# Fitting a nanobody to an HNH nuclease domain

How does a binder grip a surface where charged and greasy side chains sit side by side? Our target, an HNH nuclease domain-containing protein from Pseudomonadota, poses that problem on a largely helical site. Burying its nonpolar groups can pay, but covering a charge without supplying a partner usually costs.

Target sequence: MTGRKLQDRRLRVWSADPHCAHCGALTAYPEGFELDHKVSLHDGGADTDENSQVLCVSRDAHGRKVGCHDAKTRQDMGYRSRT

Starting nanobody: QVQLQESGGGLVQAGGSLRLSCVASGRTSSIDQNVWFRQAPGKERKFVAAISDGETYYAESVKGRFTISRDNAKNTVHLQMNSLKPEDTAVYYCHSMDFDSQESYWGKGTQVTVSS

A model of the two together, with the target as the first chain:
């Protein structure tokens, strides 16, 4: 997983549909979204463009990432990562 | 630091052609991805075309009419726009990204106006 392959996937996926897959908000390139797997890799989802979607990201008053991507990441990691 | 400067915009009749250029200066050896976006009045900024490591990508609305290319020796990206339509009227912005630093850079934009 190189930085080039990830950045090119980010552009390809965003350019095909720049709206957040959860809330529908139009996202800004490059800082207003992150990629998300439709089916998580833990659940057997493929690491592919077609299993990728845009979820919105913004910054709160303290500069922390918030939005639909952050909410989903916390849900996924909170169940699996307790050590 | 990278500075981007667009040129080549202007007024053209429908069916005509324009060639946009985006010249990069400063610390340009690390630029990895180049993108053209456009924004019409009152609308959101939209993807037009990109080039990364020689691979090219196009919005469906411009495929077959627009061609992106990069001259690495001159740190210049071009957008050849043929068969122009009034709906291509917009401010065109060039964007560059350095993948190592994750920094992105934007030009100031160049106006393209296509009259019917």
């Amino acid at each position: 997983m190189t930085g080039r392959k990830l950045q090119d996937r980010r552009l390809r996926v965003w350019s095909a549909d720049p709206h957040c897959a959860h809330c529908g908000a139009l996202t800004a390139y490059p800082e207003g979204f992150e990629l998300d797997h439709k089916v998580s890799l833990h659940d057997g989802g493929a690491d592919t463009d077609e299993n990728s979607q845009v979820l919105c990201v913004s910054r709160d008053a303290h500069g922390r990432k918030v939005g639909c991507h952050d909410a989903k990441t916390r849900q996924d990691m909170g169940y699996r990562s307790r050590t | 630091q990278v500075q981007l400067q667009e040129s080549g915009g202007g007024l053209v009749q429908a069916g005509g052609s324009l060639r946009l250029s985006c010249v990069a200066s400063g610390r340009t050896s690390s630029i990895d991805q180049n993108v053209w976006f456009r924004q019409a009045p009152g609308k959101e900024r939209k993807f037009v075309a990109a080039i990364s490591d020689g691979e090219t990508y196009y919005a469906e609305s411009v495929k077959g009419r627009f061609t992106i290319s990069r001259d690495n020796a001159k740190n210049t990206v071009h957008l050849q726009m043929n068969s122009l339509k009034p709906e291509d009227t917009a401010v065109y912005y060039c964007h560059s990204m350095d993948f190592d630093s994750q920094e992105s850079y934007w030009g100031k934009g160049t106006q393209v106006t296509v009259s019917s």

All structures and outcomes here are computed, and none has been measured. Numbering is sequential along each chain, with no antibody scheme applied.

The target offers helical Arg4, Gln7, Asp8, Leu11, Arg12, Trp14 and Ser15, plus loop residues Leu26, Tyr29 and Pro30. Residues discussed from position 32 upward belong to the nanobody, and each trial mutates the running best.

## 1. Positions 32 and 52

What happens with p.Asp32Ala in CDR1 and p.Ser52Thr in CDR2? Computed binding goes down. Asp32 had a salt bridge and a backbone hydrogen bond with the target's Arg4, while Ser52 hydrogen-bonded to Arg4 and Asp8. The variant has no reliable placement, perhaps because alanine cannot pair with arginine's charge.

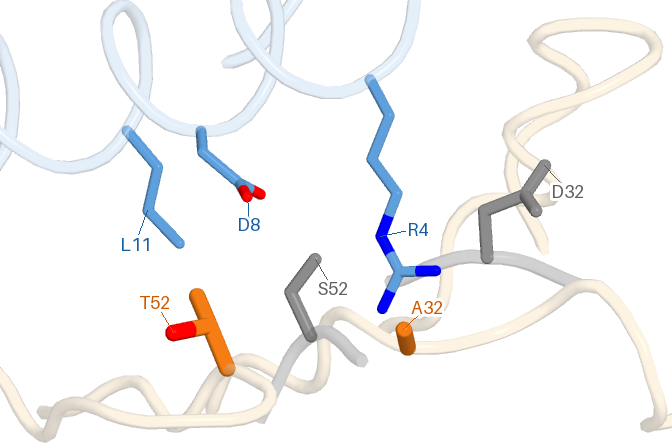
Mutations p.Asp32Ala and p.Ser52Thr near Arg4, Asp8 and Leu11, with old side chains gray, new ones orange and target residues blue. In every panel, a dashed line is a polar contact in that particular model; the description keeps to bonds found in a majority of the models.

## 2. Positions 53 and 101

How do p.Asp53Ser in CDR2 and p.Ser101Thr in CDR3 fare? They send computed binding down. Position 53 trades packing against the target's Arg4 for a hydrogen bond to Asp8, and 101 still makes no lasting contact. Elsewhere, Arg4 loses its hydrogen bonds with Asp32 and Ser52, and framework Phe47 leaves Leu11. Removing a negative charge near Arg4 may be the cost.

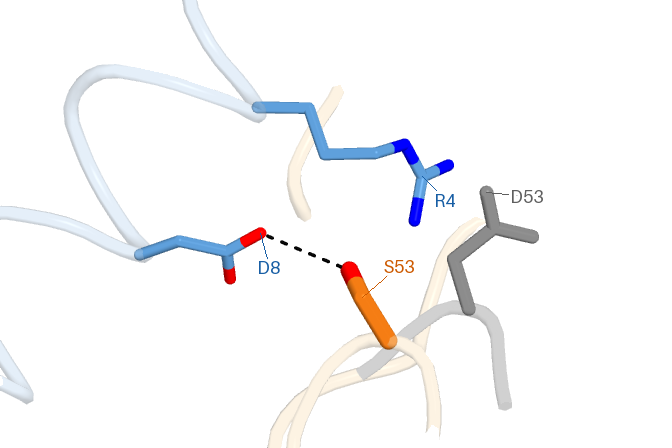
Mutation p.Asp53Ser beside Arg4 and Asp8.

## 3. Positions 35 and 99

Does extra bulk from p.Val35Ile in CDR1 and p.Phe99Trp in CDR3 matter? Computed binding stays about level. Ile35 keeps the target's Leu11 and adds Tyr29, while Trp99 keeps Arg4 but loses Gln7. Gln33 gains Gln7 and Phe47 shifts from Leu11 to Trp14, but the same two Arg4 hydrogen bonds go, and Asp32 nears the like-charged Asp8. Gains and losses may cancel.

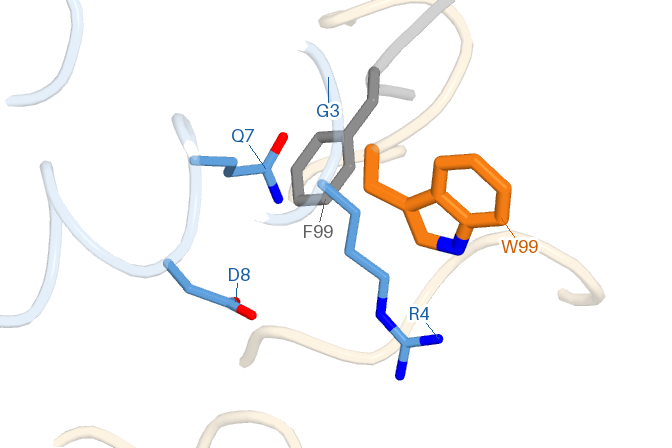
Mutation p.Phe99Trp with Arg4, Gln7 and Asp8.

## 4. Positions 52 and 57

What about p.Ser52Tyr and p.Tyr57Arg in CDR2? Computed binding goes down sharply, with no dependable pose. A large ring may not fit where serine bonded to the target's Arg4 and Asp8. Tyr57 lay against Arg12, which a second arginine could repel.

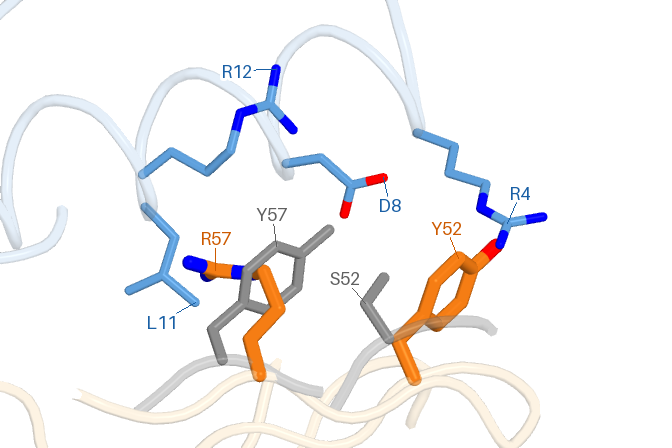
Mutations p.Ser52Tyr and p.Tyr57Arg near Arg4, Asp8 and Arg12.

## 5. Positions 97 and 101

How does CDR3 take p.Met97Phe with p.Ser101Thr? Computed binding goes down, and the docking becomes uncertain. Ser101 had no stable contact, but Met97 rested on the target's Pro30, where a rigid ring may fit less easily than a flexible chain.

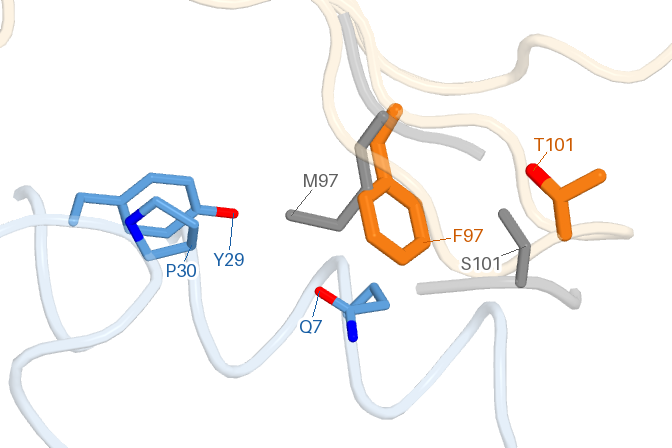
Mutations p.Met97Phe and p.Ser101Thr with Gln7, Tyr29 and Pro30.

## 6. Positions 53 and 99

What follows from p.Asp53Tyr and p.Phe99His? Computed binding goes far down, leaving no trustworthy arrangement. Both original residues packed against the target's Arg4, and Phe99 also against Gln7. Losing a nearby negative charge or a broad nonpolar face could be responsible.

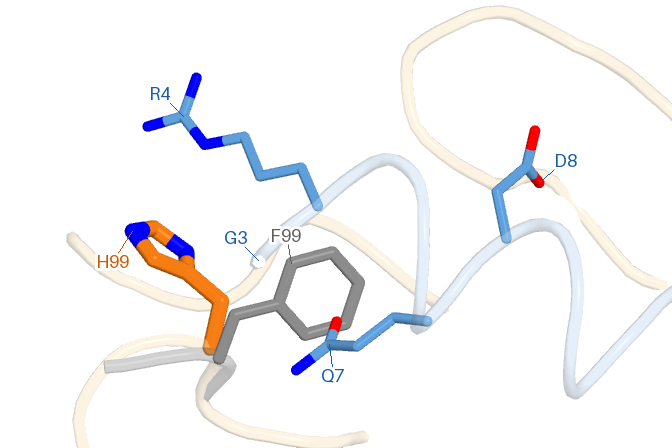
Mutation p.Phe99His near Arg4, Gln7 and Asp8.

## 7. Positions 99 and 104

And p.Phe99Gln with p.Ser104Val, both in CDR3? Down goes computed binding, by a wide margin, and the pose is unresolved. Ser104 only grazed the target's Pro30, so suspicion falls on removing the ring that covered Arg4 and Gln7.

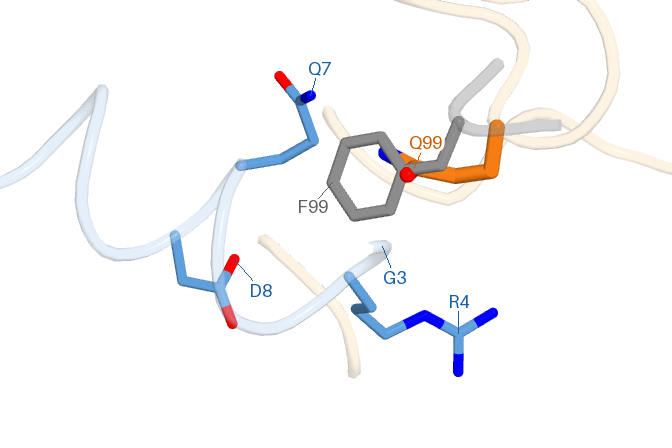
Mutation p.Phe99Gln near Arg4, Gln7 and Asp8.

## 8. Positions 33 and 53

What do p.Gln33Tyr in CDR1 and p.Asp53Glu do? They drive computed binding steeply down, and no clear complex emerges. Gln33 touched the target's Leu11 and hydrogen-bonded to Tyr29, and tyrosine may crowd that space. Glutamate keeps the charge Asp53 held beside Arg4, so that charge alone is insufficient.

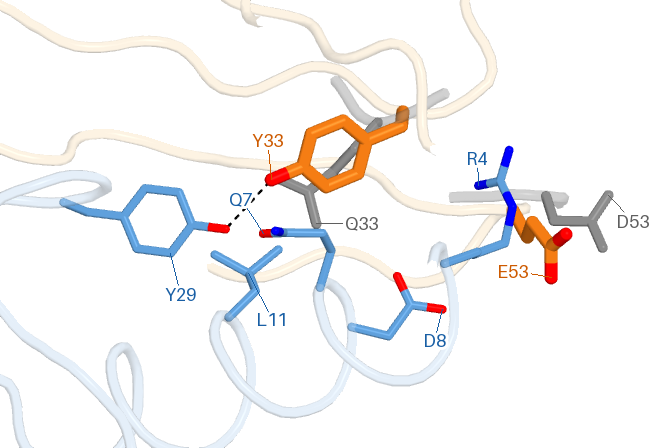
Mutations p.Gln33Tyr and p.Asp53Glu with Arg4, Leu11 and Tyr29.

## 9. Positions 33 and 57

What if p.Gln33Tyr comes with p.Tyr57Trp? Computed binding goes down, again without a settled pose. Larger side chains replace those that met the target's Leu11, Tyr29 and Arg12. Crowding at 33 would fit both tyrosine trials, though neither isolates it.

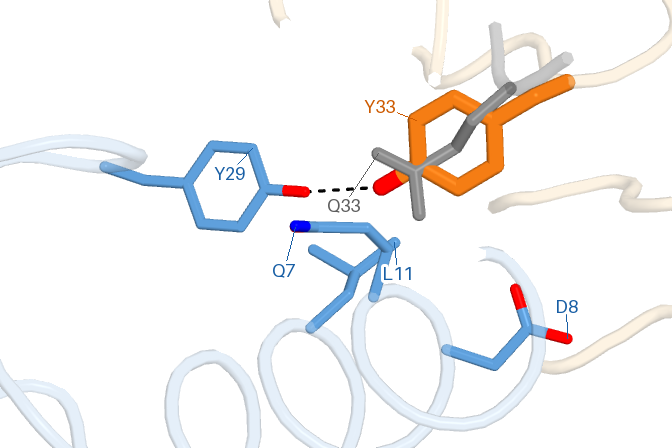
Mutation p.Gln33Tyr beside Leu11 and Tyr29.

## 10. Positions 32 and 99

Where do p.Asp32Lys and p.Phe99Pro lead? Computed binding goes down heavily, and the nanobody cannot be placed with confidence. Lysine reverses the charge that paired with the target's Arg4. Proline removes the aromatic face from Arg4 and Gln7 and constrains the backbone. Either could do the damage.

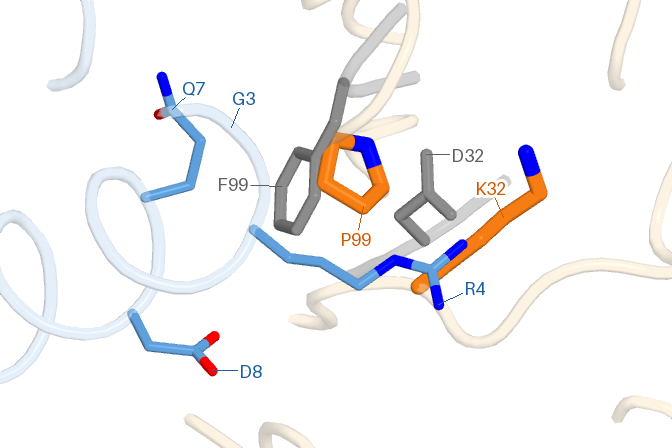
Mutations p.Asp32Lys and p.Phe99Pro around Arg4, Gln7 and Asp8.

## 11. Positions 97 and 102

How does CDR3 respond to p.Met97Leu and p.Gln102Gly? Computed binding is essentially unchanged. Where methionine packed against the target's Pro30, leucine brushes Gln7, Tyr29 and Pro30. Neither residue at 102 holds a contact. An aliphatic chain seems adequate at 97, but the running best stays.

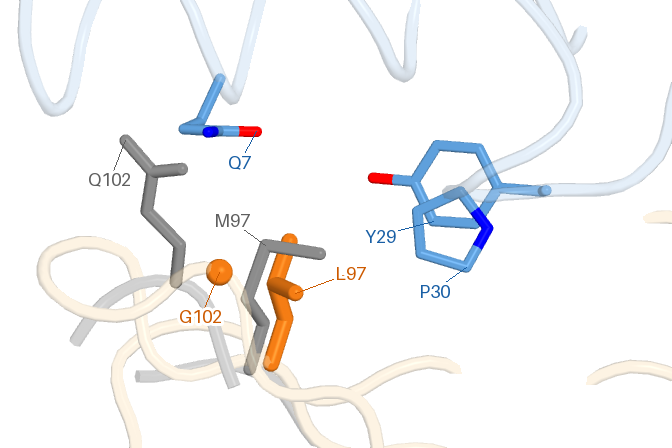
Mutations p.Met97Leu and p.Gln102Gly with Gln7, Tyr29 and Pro30.

## 12. Positions 33 and 100

What comes of p.Gln33Gly in CDR1 and p.Asp100Gly in CDR3? Computed binding goes up, and both mutations enter the running best. Gly33 gives up the target's Leu11 and Tyr29, while 100 has no persistent contact before or after. Phe47 moves from Leu11 to Trp14, and Phe99 gains Asp8.

Arg4's hydrogen bonds with Asp32 and Ser52 vanish here too, so they appear dispensable. The glycines may let the loops settle better, but neither can be credited alone.

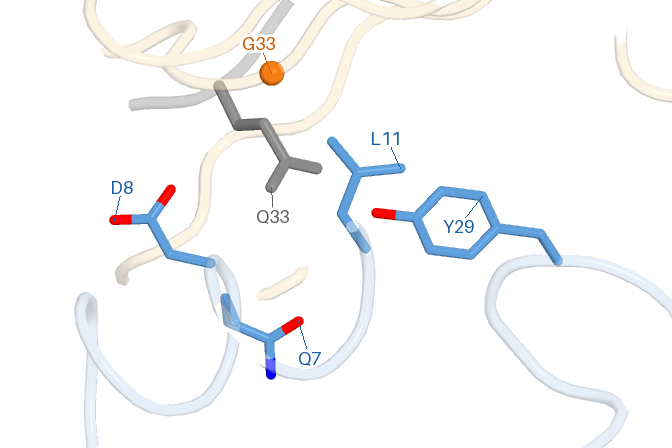
Mutation p.Gln33Gly near Leu11 and Tyr29.

## 13. Positions 57 and 104

What do two arginines, p.Tyr57Arg and p.Ser104Arg, bring? Computed binding goes a long way down, with no credible pose. Tyr57's packing against the target's Arg12 and Ser104's light touch on Pro30 are both at stake. As in trial 4, repulsion from Arg12 is plausible.

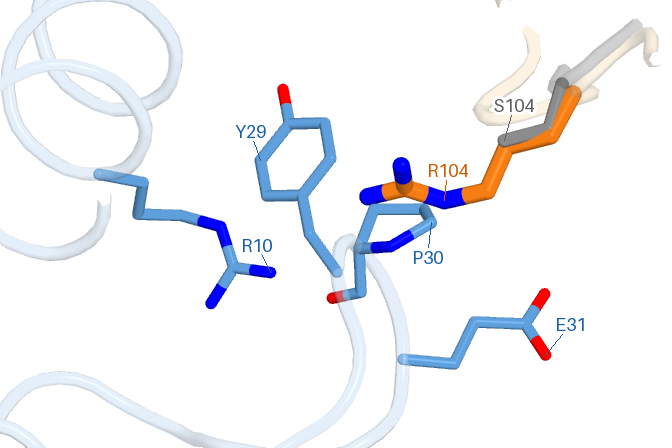
Mutation p.Ser104Arg, laid onto the earlier design's pose, with Arg10, Pro30 and Glu31.

## 14. Positions 101 and 104

How about p.Ser101Thr with p.Ser104Asp? Computed binding goes up, and the running best takes both. Thr101 has no regular partner, and Asp104 skims the target's Pro30 just as serine did, so contacts do not explain the gain. Thr101 also appeared in two losing trials, a warning against judging a mutation by its pair.

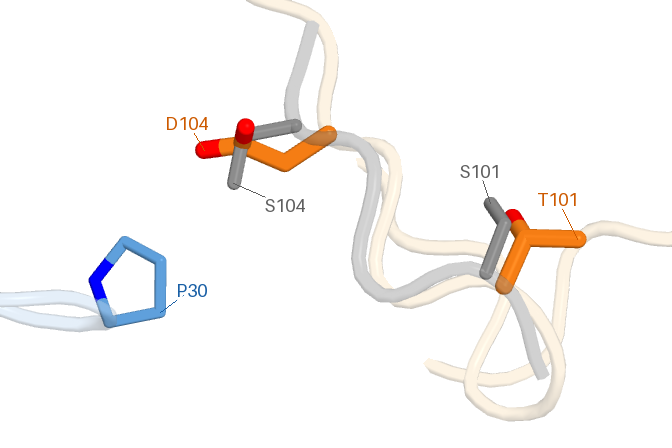
Mutations p.Ser101Thr and p.Ser104Asp with Pro30.

## 15. Positions 32 and 104

What is the effect of p.Asp32Arg and p.Asp104Asn? Computed binding goes down greatly, and the placement is doubtful. Two negative charges disappear, one at the margin of the target's Pro30 and one from the Arg4 salt bridge. Arginine facing arginine is the likelier problem.

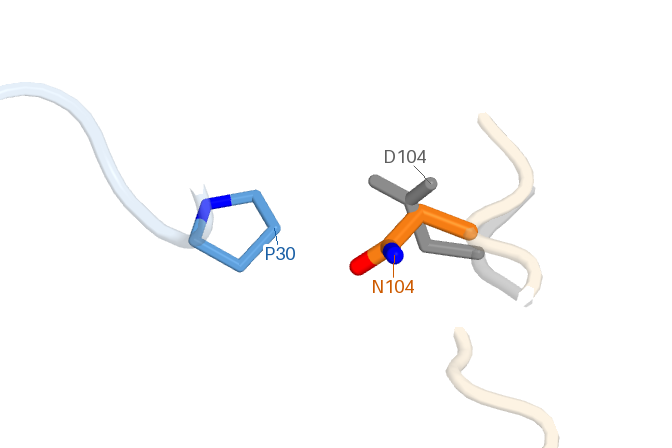
Mutation p.Asp104Asn, laid onto the earlier design's pose, near Pro30.

## 16. Positions 95 and 102

What changes with p.His95Tyr and p.Gln102Leu in CDR3? Computed binding goes down. Tyr95 packs against the target's Tyr29 as histidine did, and Leu102 keeps the Gln7 contact that Gln102 makes in the running best. With the partners unchanged, the cause is unclear.

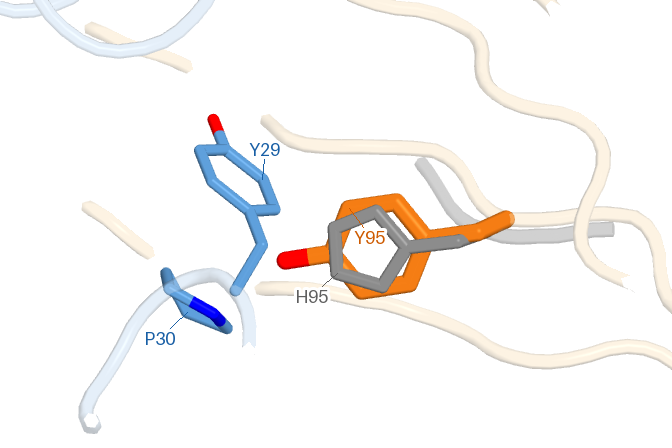
Mutation p.His95Tyr beside Tyr29 and Pro30.

## 17. Positions 32 and 102

What do p.Asp32His and p.Gln102His yield? Computed binding goes down markedly, and no convincing pose remains. Histidine cannot replace aspartate's charge opposite the target's Arg4, and its ring may also disturb the packing of 102 against Gln7.

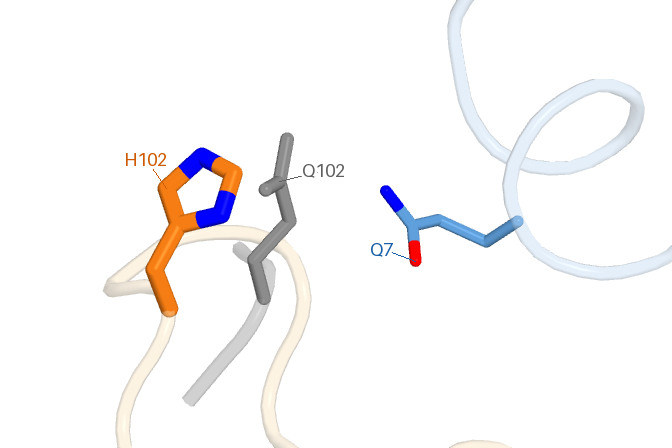
Mutation p.Gln102His, laid onto the earlier design's pose, near Gln7.

## 18. Positions 32 and 102 again

How do p.Asp32Gln and p.Gln102Lys compare? Computed binding goes far down, with the complex poorly defined. Glutamine can hydrogen-bond but cannot form the salt bridge to the target's Arg4, which may be what matters. Lysine also puts a positive charge where Gln102 met Gln7.

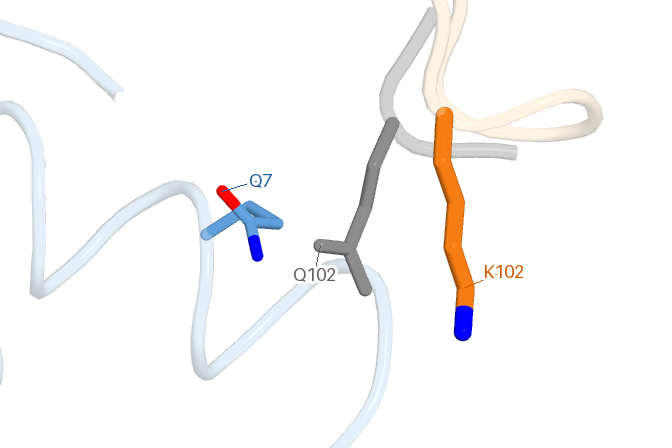
Mutation p.Gln102Lys, laid onto the earlier design's pose, near Gln7.

## What this target wants

The overall best comes from trial 14 and carries p.Gln33Gly, p.Asp100Gly, p.Ser101Thr and p.Ser104Asp. Its computed binding is far above the start's, although its interface is predicted with only moderate confidence.

Final nanobody: QVQLQESGGGLVQAGGSLRLSCVASGRTSSIDGNVWFRQAPGKERKFVAAISDGETYYAESVKGRFTISRDNAKNTVHLQMNSLKPEDTAVYYCHSMDFGTQEDYWGKGTQVTVSS

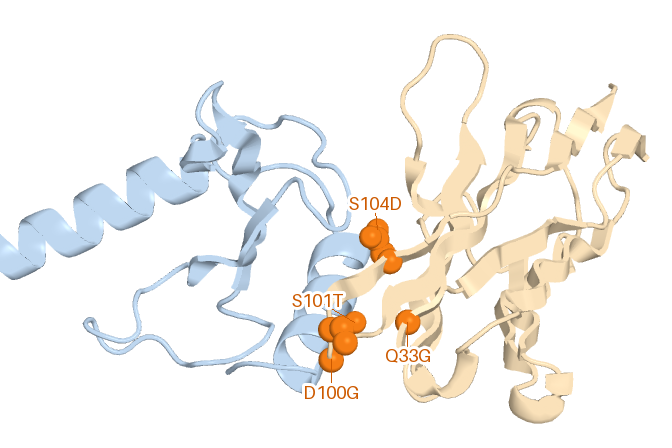
The final complex, with the target pale blue, the binder pale orange and side chains that differ from the start as orange spheres.

Every mutation came in a pair, so lessons about single positions are inferences. The predictions favor an acid at nanobody position 32 opposite the target's Arg4, since every replacement accompanied a decline. They also favor a large aromatic at 99 over Arg4, Gln7 and Asp8, a small hydrogen-bonding serine at 52 for Asp8, tyrosine at 57 against Arg12, and an aliphatic chain at 97 by Pro30. His95 meets Tyr29, Gln102 meets Gln7, and Ala50 covers Leu11. The framework, never varied, sets Phe37 against Trp14 and Tyr29, Phe47 against Trp14 and Ser15, and Glu44 against Leu26.

Around that core, the predictions favor keeping Asp53, pairing glycines at 33 and 100, and combining Thr101 with Asp104. They argue against positive charge facing the target's arginines, bulky rings at 33, 52 or 97, and smaller or more polar replacements for Phe99.